# Antibody design against an IS110 family transposase

The target was an IS110 family transposase from Actinomycetes.

Target sequence: MSMLAELVEVVIGVGTHKHTHTAAVLDARTGAVQDRATVDADPDGYAQLLSLAERRSGLRAWAIEGTGGYGAGLARHLADAGELVVELDRPRRPARRSP

Starting antibody Fv, with heavy and light chains each numbered sequentially: VH: QVKLVQSGAEVKKPGASVKVSCKASGYDITYKDHAWVRQAPGQGLEWIGEIYPHNGETNYAQKFQGRATMTADTSTSTVYMELSSLRSEDTAVYYCARSTAKGSTMTVWGQGTTVTVSS VL: DIQMTQSPSSLSASVGDRVTITCQASQDIGFLLNWYQQKPGKAPKLLIYYTSNLKSGVPSRFSGSGSGTDYTFTISSLQPEDIATYYCQQFLSIPVTFGGGTKVEIK

Computed backbone of the complex, before any changes:
């Protein structure tokens, strides 16, 4: 088991869609959902997700669907803020939305 | 724009205390960890500690435990670091920085405050 | 405390050269390592976080890699504006600690 995976205290899972993104803030050790939000897929929405995550000061990682597609704007916003982003791939995800 | 502006240079005698301020603009400091890092002349970087303004939680490097005190005032968007019992070895530039998380990545830095301790 | 041994302490290279700086941690730090650039008279600036992630706006000639105890920072083609001191920094444990720095100059 990688040391980084054991040290992250919070995971923010993001399902991305053309107009909205849906996020769940998870305790990385227990998997417990600590918070949820759906935001518009625009800079104001990205800022709202970051603010939600920052209410916990432990190390965090963002697991984002489609960082080269609908999630690209969010991924760029988070990279500007120095946030750790990983691509969410084919395993079943907590949420997935489509038009 | 997001920035951190620190108080001006200080000259102190051994045994005195200094309190450096760091005023944030362009963001709410409440849920952001803020760190203090110093750099002695011609030397590298040394982390002193950090504060999370929401609850006032602090962490200090062992070397500064008991001498450093960090506080925050969210109503003025300002964080502070006080260092007591000053010695000549405390002569340095003192930086405040905003971190992404507790004890982590310092993404925004103040301009630095020179503190000189001499007899 | 985790000690970070950075080498070399200084180097001089020509424009266009590849520059490599290393940091060795006193224990496995699990990719929890950042790189900062500091120009004379200025505060440090974050370039790379979590070993290999470029901060937005950082030129692609900068890169980072490594694992375990051994980490590397590379400038693929040195430019005049890259004259600075570079620091690694671990964040596995408090206190956060920095390498001793590498001063990069143009010859």
């Amino acid at each position: 088991m990688s040391m980084l995976a054991e040290l992250v205290e919070v995971v923010i899972g993001v399902g991305t869609h053309k107009h909205t993104h849906t996020a769940a803030v998870l305790d990385a050790r227990t998997g417990a959902v600590q918070d949820r939000a759906t935001v518009d897929a625009d800079p104001d929405g990205y800022a709202q997700l970051l603010s939600l995550a920052e209410r916990r000061s432990g190390l965090r990682a963002w697991a984002i669907e489609g960082t080269g597609g609908y999630g690209a704007g969010l991924a760029r916003h988070l990279a500007d803020a120095g946030e750790l982003v990983v691509e969410l791939d084919r395993p079943r995800r907590p949420a997935r939305r489509s038009p | 724009q997001v920035k951190l502006v620190q108080s001006g240079a200080e000259v102190k005698k051994p045994g005195a205390s200094v309190k450096v301020s760091c005023k944030a603009s362009g963001y709410d400091i409440t849920y952001k960890d803020h760190a203090w890092v110093r750099q002695a002349p011609g030397q590298g970087l040394e982390w002193i500690g950090e504060i999370y303004p929401h609850n006032g939680e602090t962490n200090y490097a062992q070397k500064f435990q008991g001498r450093a005190t960090m506080t925050a005032d969210t109503s003025t968007s300002t964080v502070y670091m006080e260092l007591s019992s000053l010695r000549s070895e405390d002569t340095a530039v003192y930086y405040c920085a905003r971190s992404t998380a507790k004890g982590s990545t310092m993404t925004v830095w103040g301009q630095g405050t020179t503190v000189t301790v001499s007899s | 405390d985790i000690q970070m041994t950075q080498s070399p302490s200084s180097l001089s290279a020509s424009v266009g050269d590849r520059v490599t700086i290393t940091c060795q941690a006193s224990q496995d730090i699990g990719f929890l390592l950042n790189w900062y650039q500091q120009k004379p008279g200025k505060a440090p600036k974050l370039l790379i976080y979590y070993t290999s992630n470029l901060k937005s706006g950082v030129p692609s000639r900068f890169s980072g890699s490594g694992s375990g105890t051994d980490y590397t920072f590379t400038i693929s083609s040195l430019q005049p504006e890259d004259i600075a001191t570079y620091y690694c920094q671990q964040f596995l444990s408090i206190p956060v600690t920095f390498g001793g720095g590498t001063k990069v100059e143009i010859k």

All structures and binding outcomes described here came from computation, not from experimental measurement.

## Step 1

Heavy Y31F with light Y50K gave a far poorer predicted binder than the parent, the best design so far. In CDR-H1, Tyr31 had rested against the target's helical Glu54 and Arg55; in CDR-L2, Tyr50 had covered target Leu4 and Leu84. The model could not place the variant reliably. Lysine's charge may have suited those leucines badly.

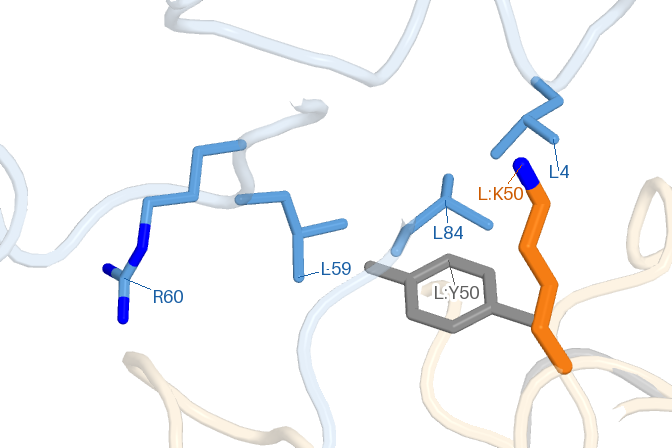
Light Y50K near target Leu4 and Leu84, overlaid on the parent's pose, with the old side chain gray, the new orange and target residues blue. Only one of the repeated predictions is pictured each time, with dashes for its possible hydrogen bonds; the text goes by what most predictions agree on, which may be fewer bonds.

## Step 2

Heavy D33Q and K102S with light Y49H were predicted to weaken binding. Heavy Gln33 lost aspartate's faint contact with target Ser57. In CDR-H3, Ser102 met target Leu59 and Arg60 but lacked Lys102's backbone hydrogen bond to Ser57. Light His49, in the framework, kept target Gly82 but lost tyrosine's packing and hydrogen bond with Glu83. Heavy Tyr52 and Thr100 also lost hydrogen bonds, which plausibly outweighed the added packing.

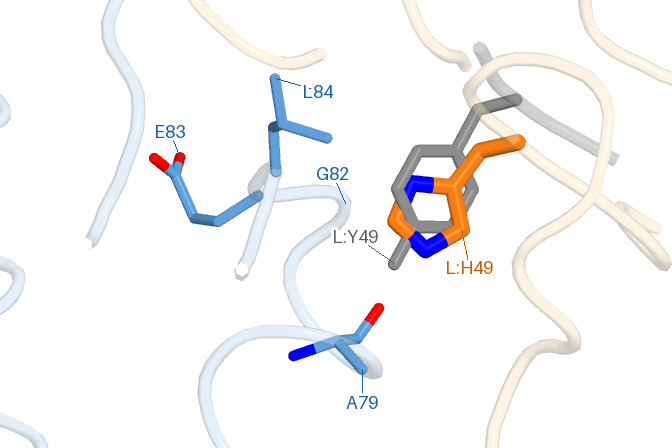
Light Y49H beside target Gly82 and Glu83.

## Step 3

Heavy K102N with light Y49Q and F91S was much less likely to bind, by the model. No dependable pose emerged. Light Tyr49 had lain on target Gly82 and Glu83, and Phe91, in CDR-L3, on Leu59. Exchanging both rings for polar groups probably removed useful packing.

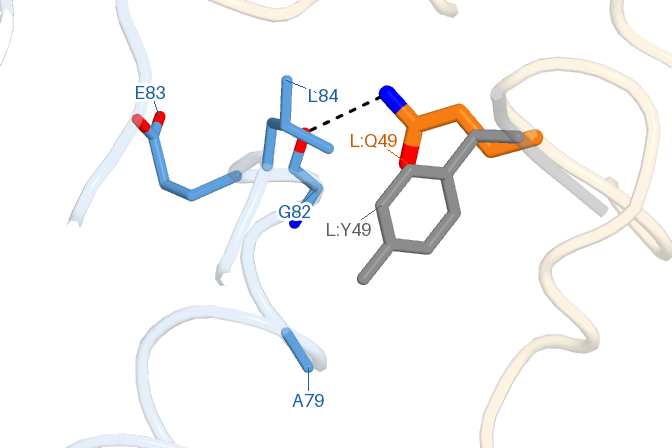
Light Y49Q near target Gly82, Glu83 and Leu84.

## Step 4

Heavy D33R with light G30D was predicted to be severely damaging. Heavy Asp33 had only grazed target Ser57, and light Gly30, in CDR-L1, the helical Met3 and Leu4. One replacement reversed a charge and the other added a charge near nonpolar residues, but the uncertain pose left the cause open.

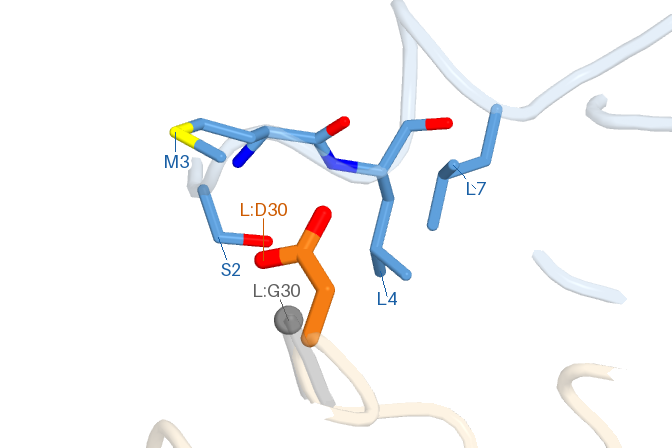
Light G30D beside target Met3, Leu4 and Leu7.

## Step 5

Heavy K32S and light G30F together were expected to hurt greatly. Heavy Lys32, in CDR-H1, had formed a salt bridge with target Glu54, which serine could not reproduce. With no trustworthy pose, the effect of adding a ring near target Met3 and Leu4 was unknown.

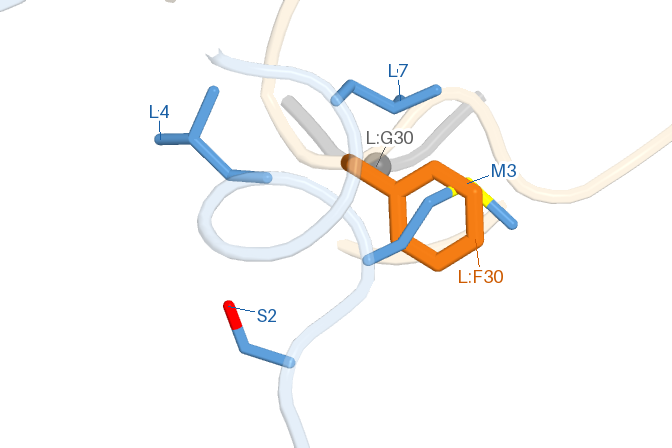
Light G30F near target Met3 and Leu4, overlaid on the parent's pose.

## Step 6

A far poorer predicted binder resulted from heavy T107S with light Y50W and L92F. Heavy Thr107 had brushed target Ala81 and Gly82, while light Tyr50 and Leu92 had met the patch of Leu4, Leu7 and Leu84. The pose became unreliable, perhaps because the larger side chains crowded that patch.

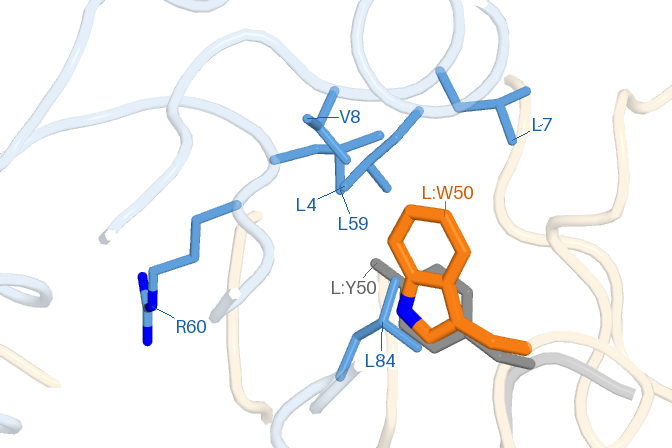
Light Y50W among target Leu4, Leu59 and Leu84.

## Step 7

Light G30M with light Y49W was predicted to weaken binding sharply. The model found no convincing arrangement. Methionine added bulk near target Met3 and Leu4, while tryptophan's larger ring may have disturbed the hydrogen bond that Tyr49 had made to the target's Glu83 backbone.

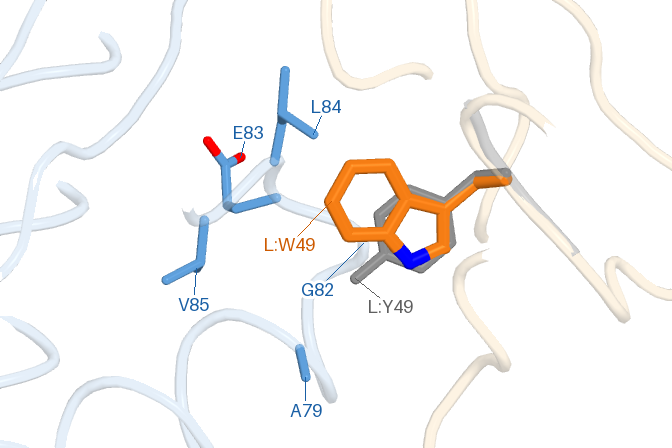
Light Y49W near target Gly82 and Glu83, overlaid on the parent's pose.

## Step 8

Heavy D33H with heavy A101S gave a better predicted binder, which became the parent. His33 packed on target Ser57, which aspartate had scarcely reached, although heavy Tyr52 lost its packing there. In CDR-H3, Ser101 traded alanine's contact with target Leu59 for light touches from Ser57 to Arg60. A compact polar ring may have suited this loop, though the two replacements were not separated.

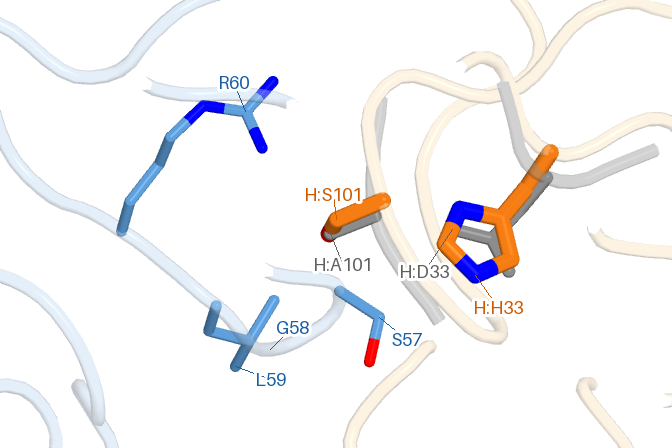
Heavy D33H and A101S beside target Ser57, Gly58, Leu59 and Arg60.

## Step 9

Heavy K102H with light G30W was far less likely to bind, by the model. Heavy Lys102 had packed on target Ser57 and shared a backbone hydrogen bond with it; light Gly30 had hardly met Met3 and Leu4. Either new ring might have fitted poorly, but no reliable pose showed which.

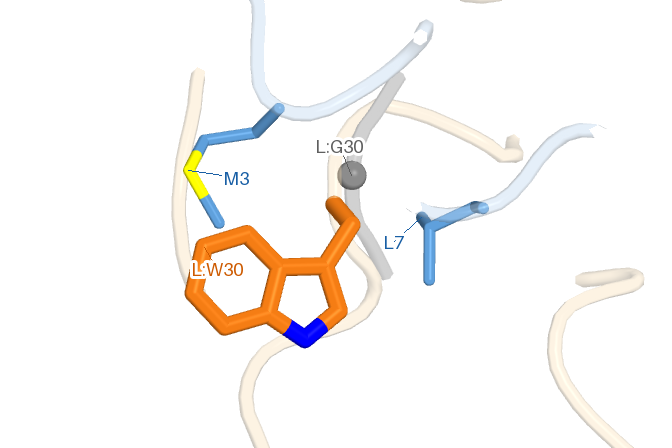
Light G30W beside target Met3 and Leu7.

## Step 10

Heavy Y52S with light L32Y was predicted to be very damaging. The antibody adopted a different pose. In CDR-H2, Ser52 made no lasting contact, whereas tyrosine had hydrogen-bonded to the target's Glu54 backbone. In CDR-L1, Tyr32 kept leucine's contact with target Leu7 but lost Leu59. Serine was probably too short to anchor the heavy chain, and the new tyrosine's hydroxyl may have been unwelcome among leucines.

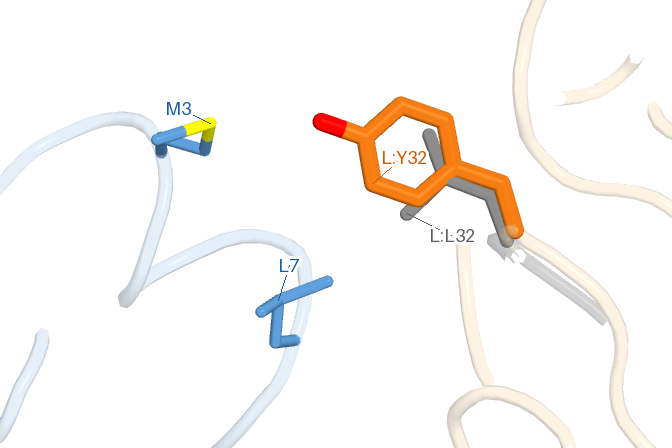
Light L32Y near target Met3 and Leu7, with the parent overlaid on the new pose.

## Step 11

Light L32F and Y50F were predicted to strengthen binding, and both were carried forward. Phe32 kept target Leu7 and Leu59 and added Val8 and Leu84, suggesting that a nonpolar ring filled this hydrophobic patch better than leucine. Phe50 kept target Leu84 but lost Leu4.

Contacts elsewhere also shifted. Heavy Glu57 gained a hydrogen bond to target Ser57, and heavy Ser101 gained one to the Arg60 backbone. Heavy Tyr52 regained its packing on Ser57, while heavy Lys102 left that residue and light Asp28 left target Met3.

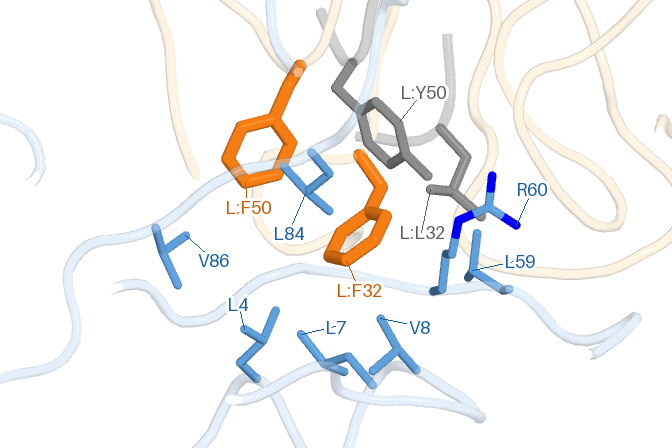
Light L32F and Y50F among target Leu4, Leu7, Val8, Leu59 and Leu84.

## Step 12

Heavy S99L with light G30Y and F50Y was predicted to be advantageous, making this variant the parent. Light Tyr30 packed on target Leu7, which glycine had only skimmed, plausibly extending the hydrophobic contact. The restored light Tyr50 lay on target Leu84, as phenylalanine had. Heavy position 99, in CDR-H3, had no steady target contact before or after, so contacts did not explain its role. Heavy Lys102 lost packing on target Glu9.

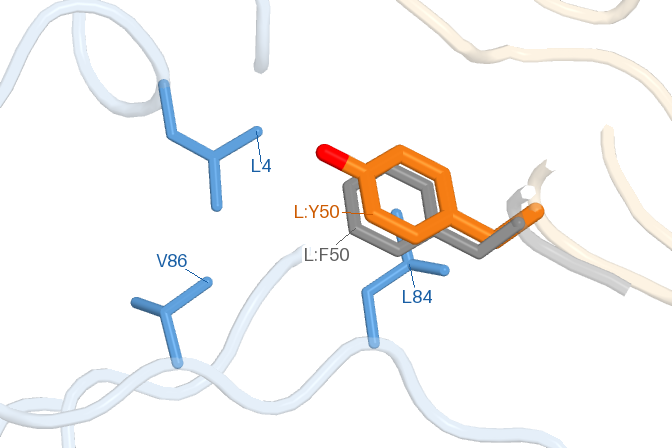
Light F50Y beside target Leu4, Leu84 and Val86.

## Step 13

Heavy Y31E with heavy S104W was expected to hurt badly. The variant's placement was uncertain. Glutamate removed the ring lying on target Glu54 and Arg55 and may have repelled Glu54. Tryptophan added considerable bulk where Ser104, in CDR-H3, had just reached target Leu59.

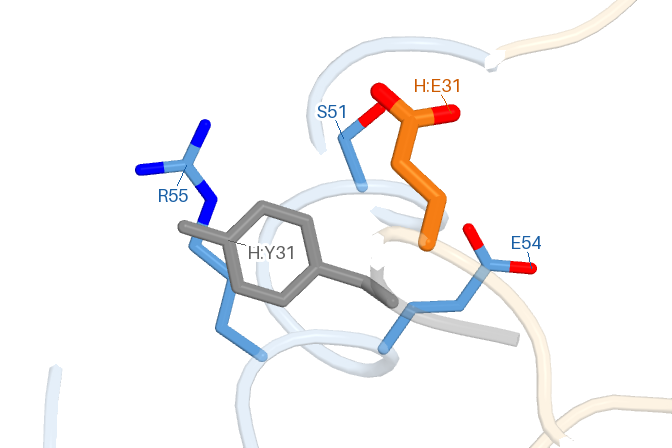
Heavy Y31E near target Glu54 and Arg55, overlaid on the parent's pose.

## Step 14

Heavy K32L with light Y50D made a much poorer predicted binder. No credible pose was found. Leucine could not maintain the salt bridge to target Glu54, and aspartate put a charge where a ring had covered target Leu84. Either mismatch could have accounted for the decline.

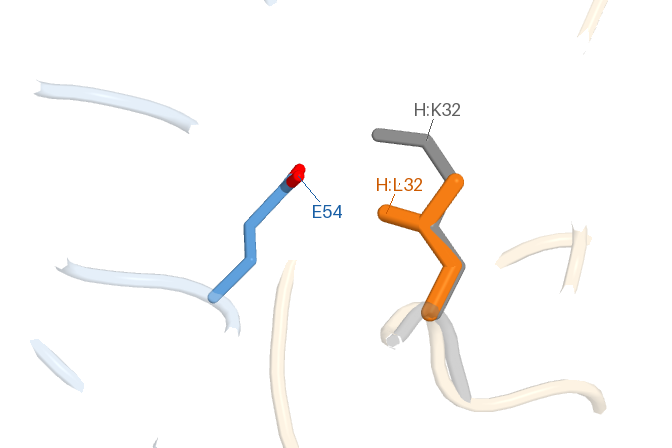
Heavy K32L near target Glu54, overlaid on the parent's pose.

## Step 15

The model judged heavy K102H with light Y50T far less likely to bind. In this parent, heavy Lys102 formed a salt bridge with target Glu9 and packed on Gly58. Histidine, shorter and mostly neutral, probably could not keep that bridge, and threonine offered target Leu84 less surface. The pose was too uncertain to check either idea.

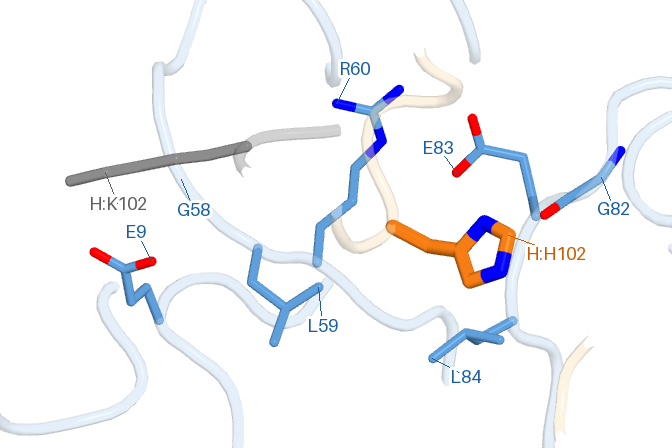
Heavy K102H near target Glu9 and Gly58, overlaid on the parent's pose.

## Step 16

Heavy Y31Q and H33Y with light Y50S were predicted to weaken binding greatly. The model settled on no reliable complex. Rings were removed from target Glu54, Arg55 and Leu84, while tyrosine may have been too long to copy His33's packing and hydrogen bond with target Ser57.

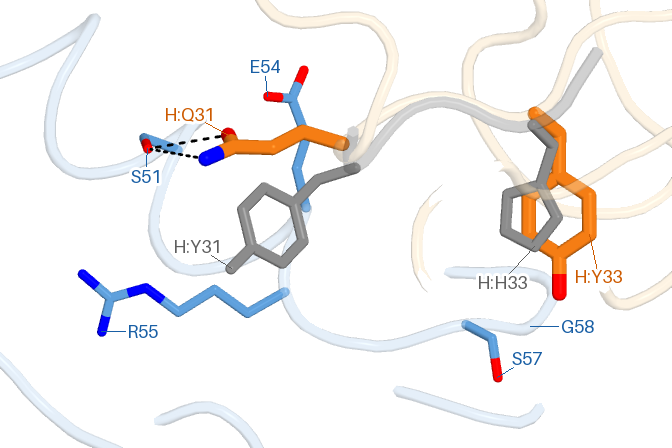
Heavy Y31Q and H33Y near target Glu54, Arg55 and Ser57.

## The best design and what the target favored

The best design came from step 12 and was a far better predicted binder than the start, with a confidently modelled interface. It carried heavy D33H, S99L and A101S, and light G30Y and L32F.

Final sequence: VH: QVKLVQSGAEVKKPGASVKVSCKASGYDITYKHHAWVRQAPGQGLEWIGEIYPHNGETNYAQKFQGRATMTADTSTSTVYMELSSLRSEDTAVYYCARLTSKGSTMTVWGQGTTVTVSS VL: DIQMTQSPSSLSASVGDRVTITCQASQDIYFFLNWYQQKPGKAPKLLIYYTSNLKSGVPSRFSGSGSGTDYTFTISSLQPEDIATYYCQQFLSIPVTFGGGTKVEIK

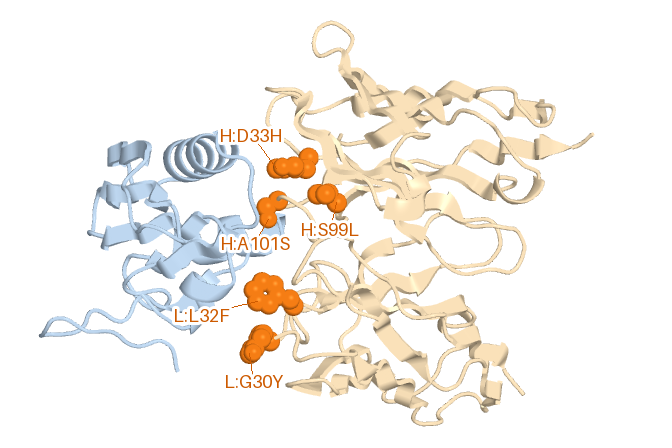
The whole final complex, with the target pale blue, the binder pale orange and side chains differing from the start as orange spheres.

Every step combined replacements, so preferences at single positions remained inferences. On the light chain, the predictions favored aromatic and nonpolar cover for target Leu4, Leu7, Val8, Leu59 and Leu84. Phe32 reached all of these, flanked by Tyr30, Phe91, Leu92 and tyrosine or phenylalanine at position 50. Tyr49 lay on target Gly82 and finally hydrogen-bonded to the Ala79 backbone.

On the heavy chain, they favored Lys32 and Lys102 opposite target Glu54 and Glu9, with Tyr31 and Tyr52 along Glu54 and Arg55. Polar side chains suited the adjoining loop and strand: His33 and Glu57 hydrogen-bonded to target Ser57, and Ser101 and the Thr100 backbone to Arg60.

The predictions argued against losing either lysine, replacing heavy Tyr31, heavy Tyr52 or light Tyr49, or putting charged, small or oversized side chains at light position 50. Added bulk alone was no guide: tyrosine at light position 30 appeared in an improved design, whereas phenylalanine, methionine and tryptophan appeared only in much poorer predicted binders, possibly because of the replacements that accompanied them.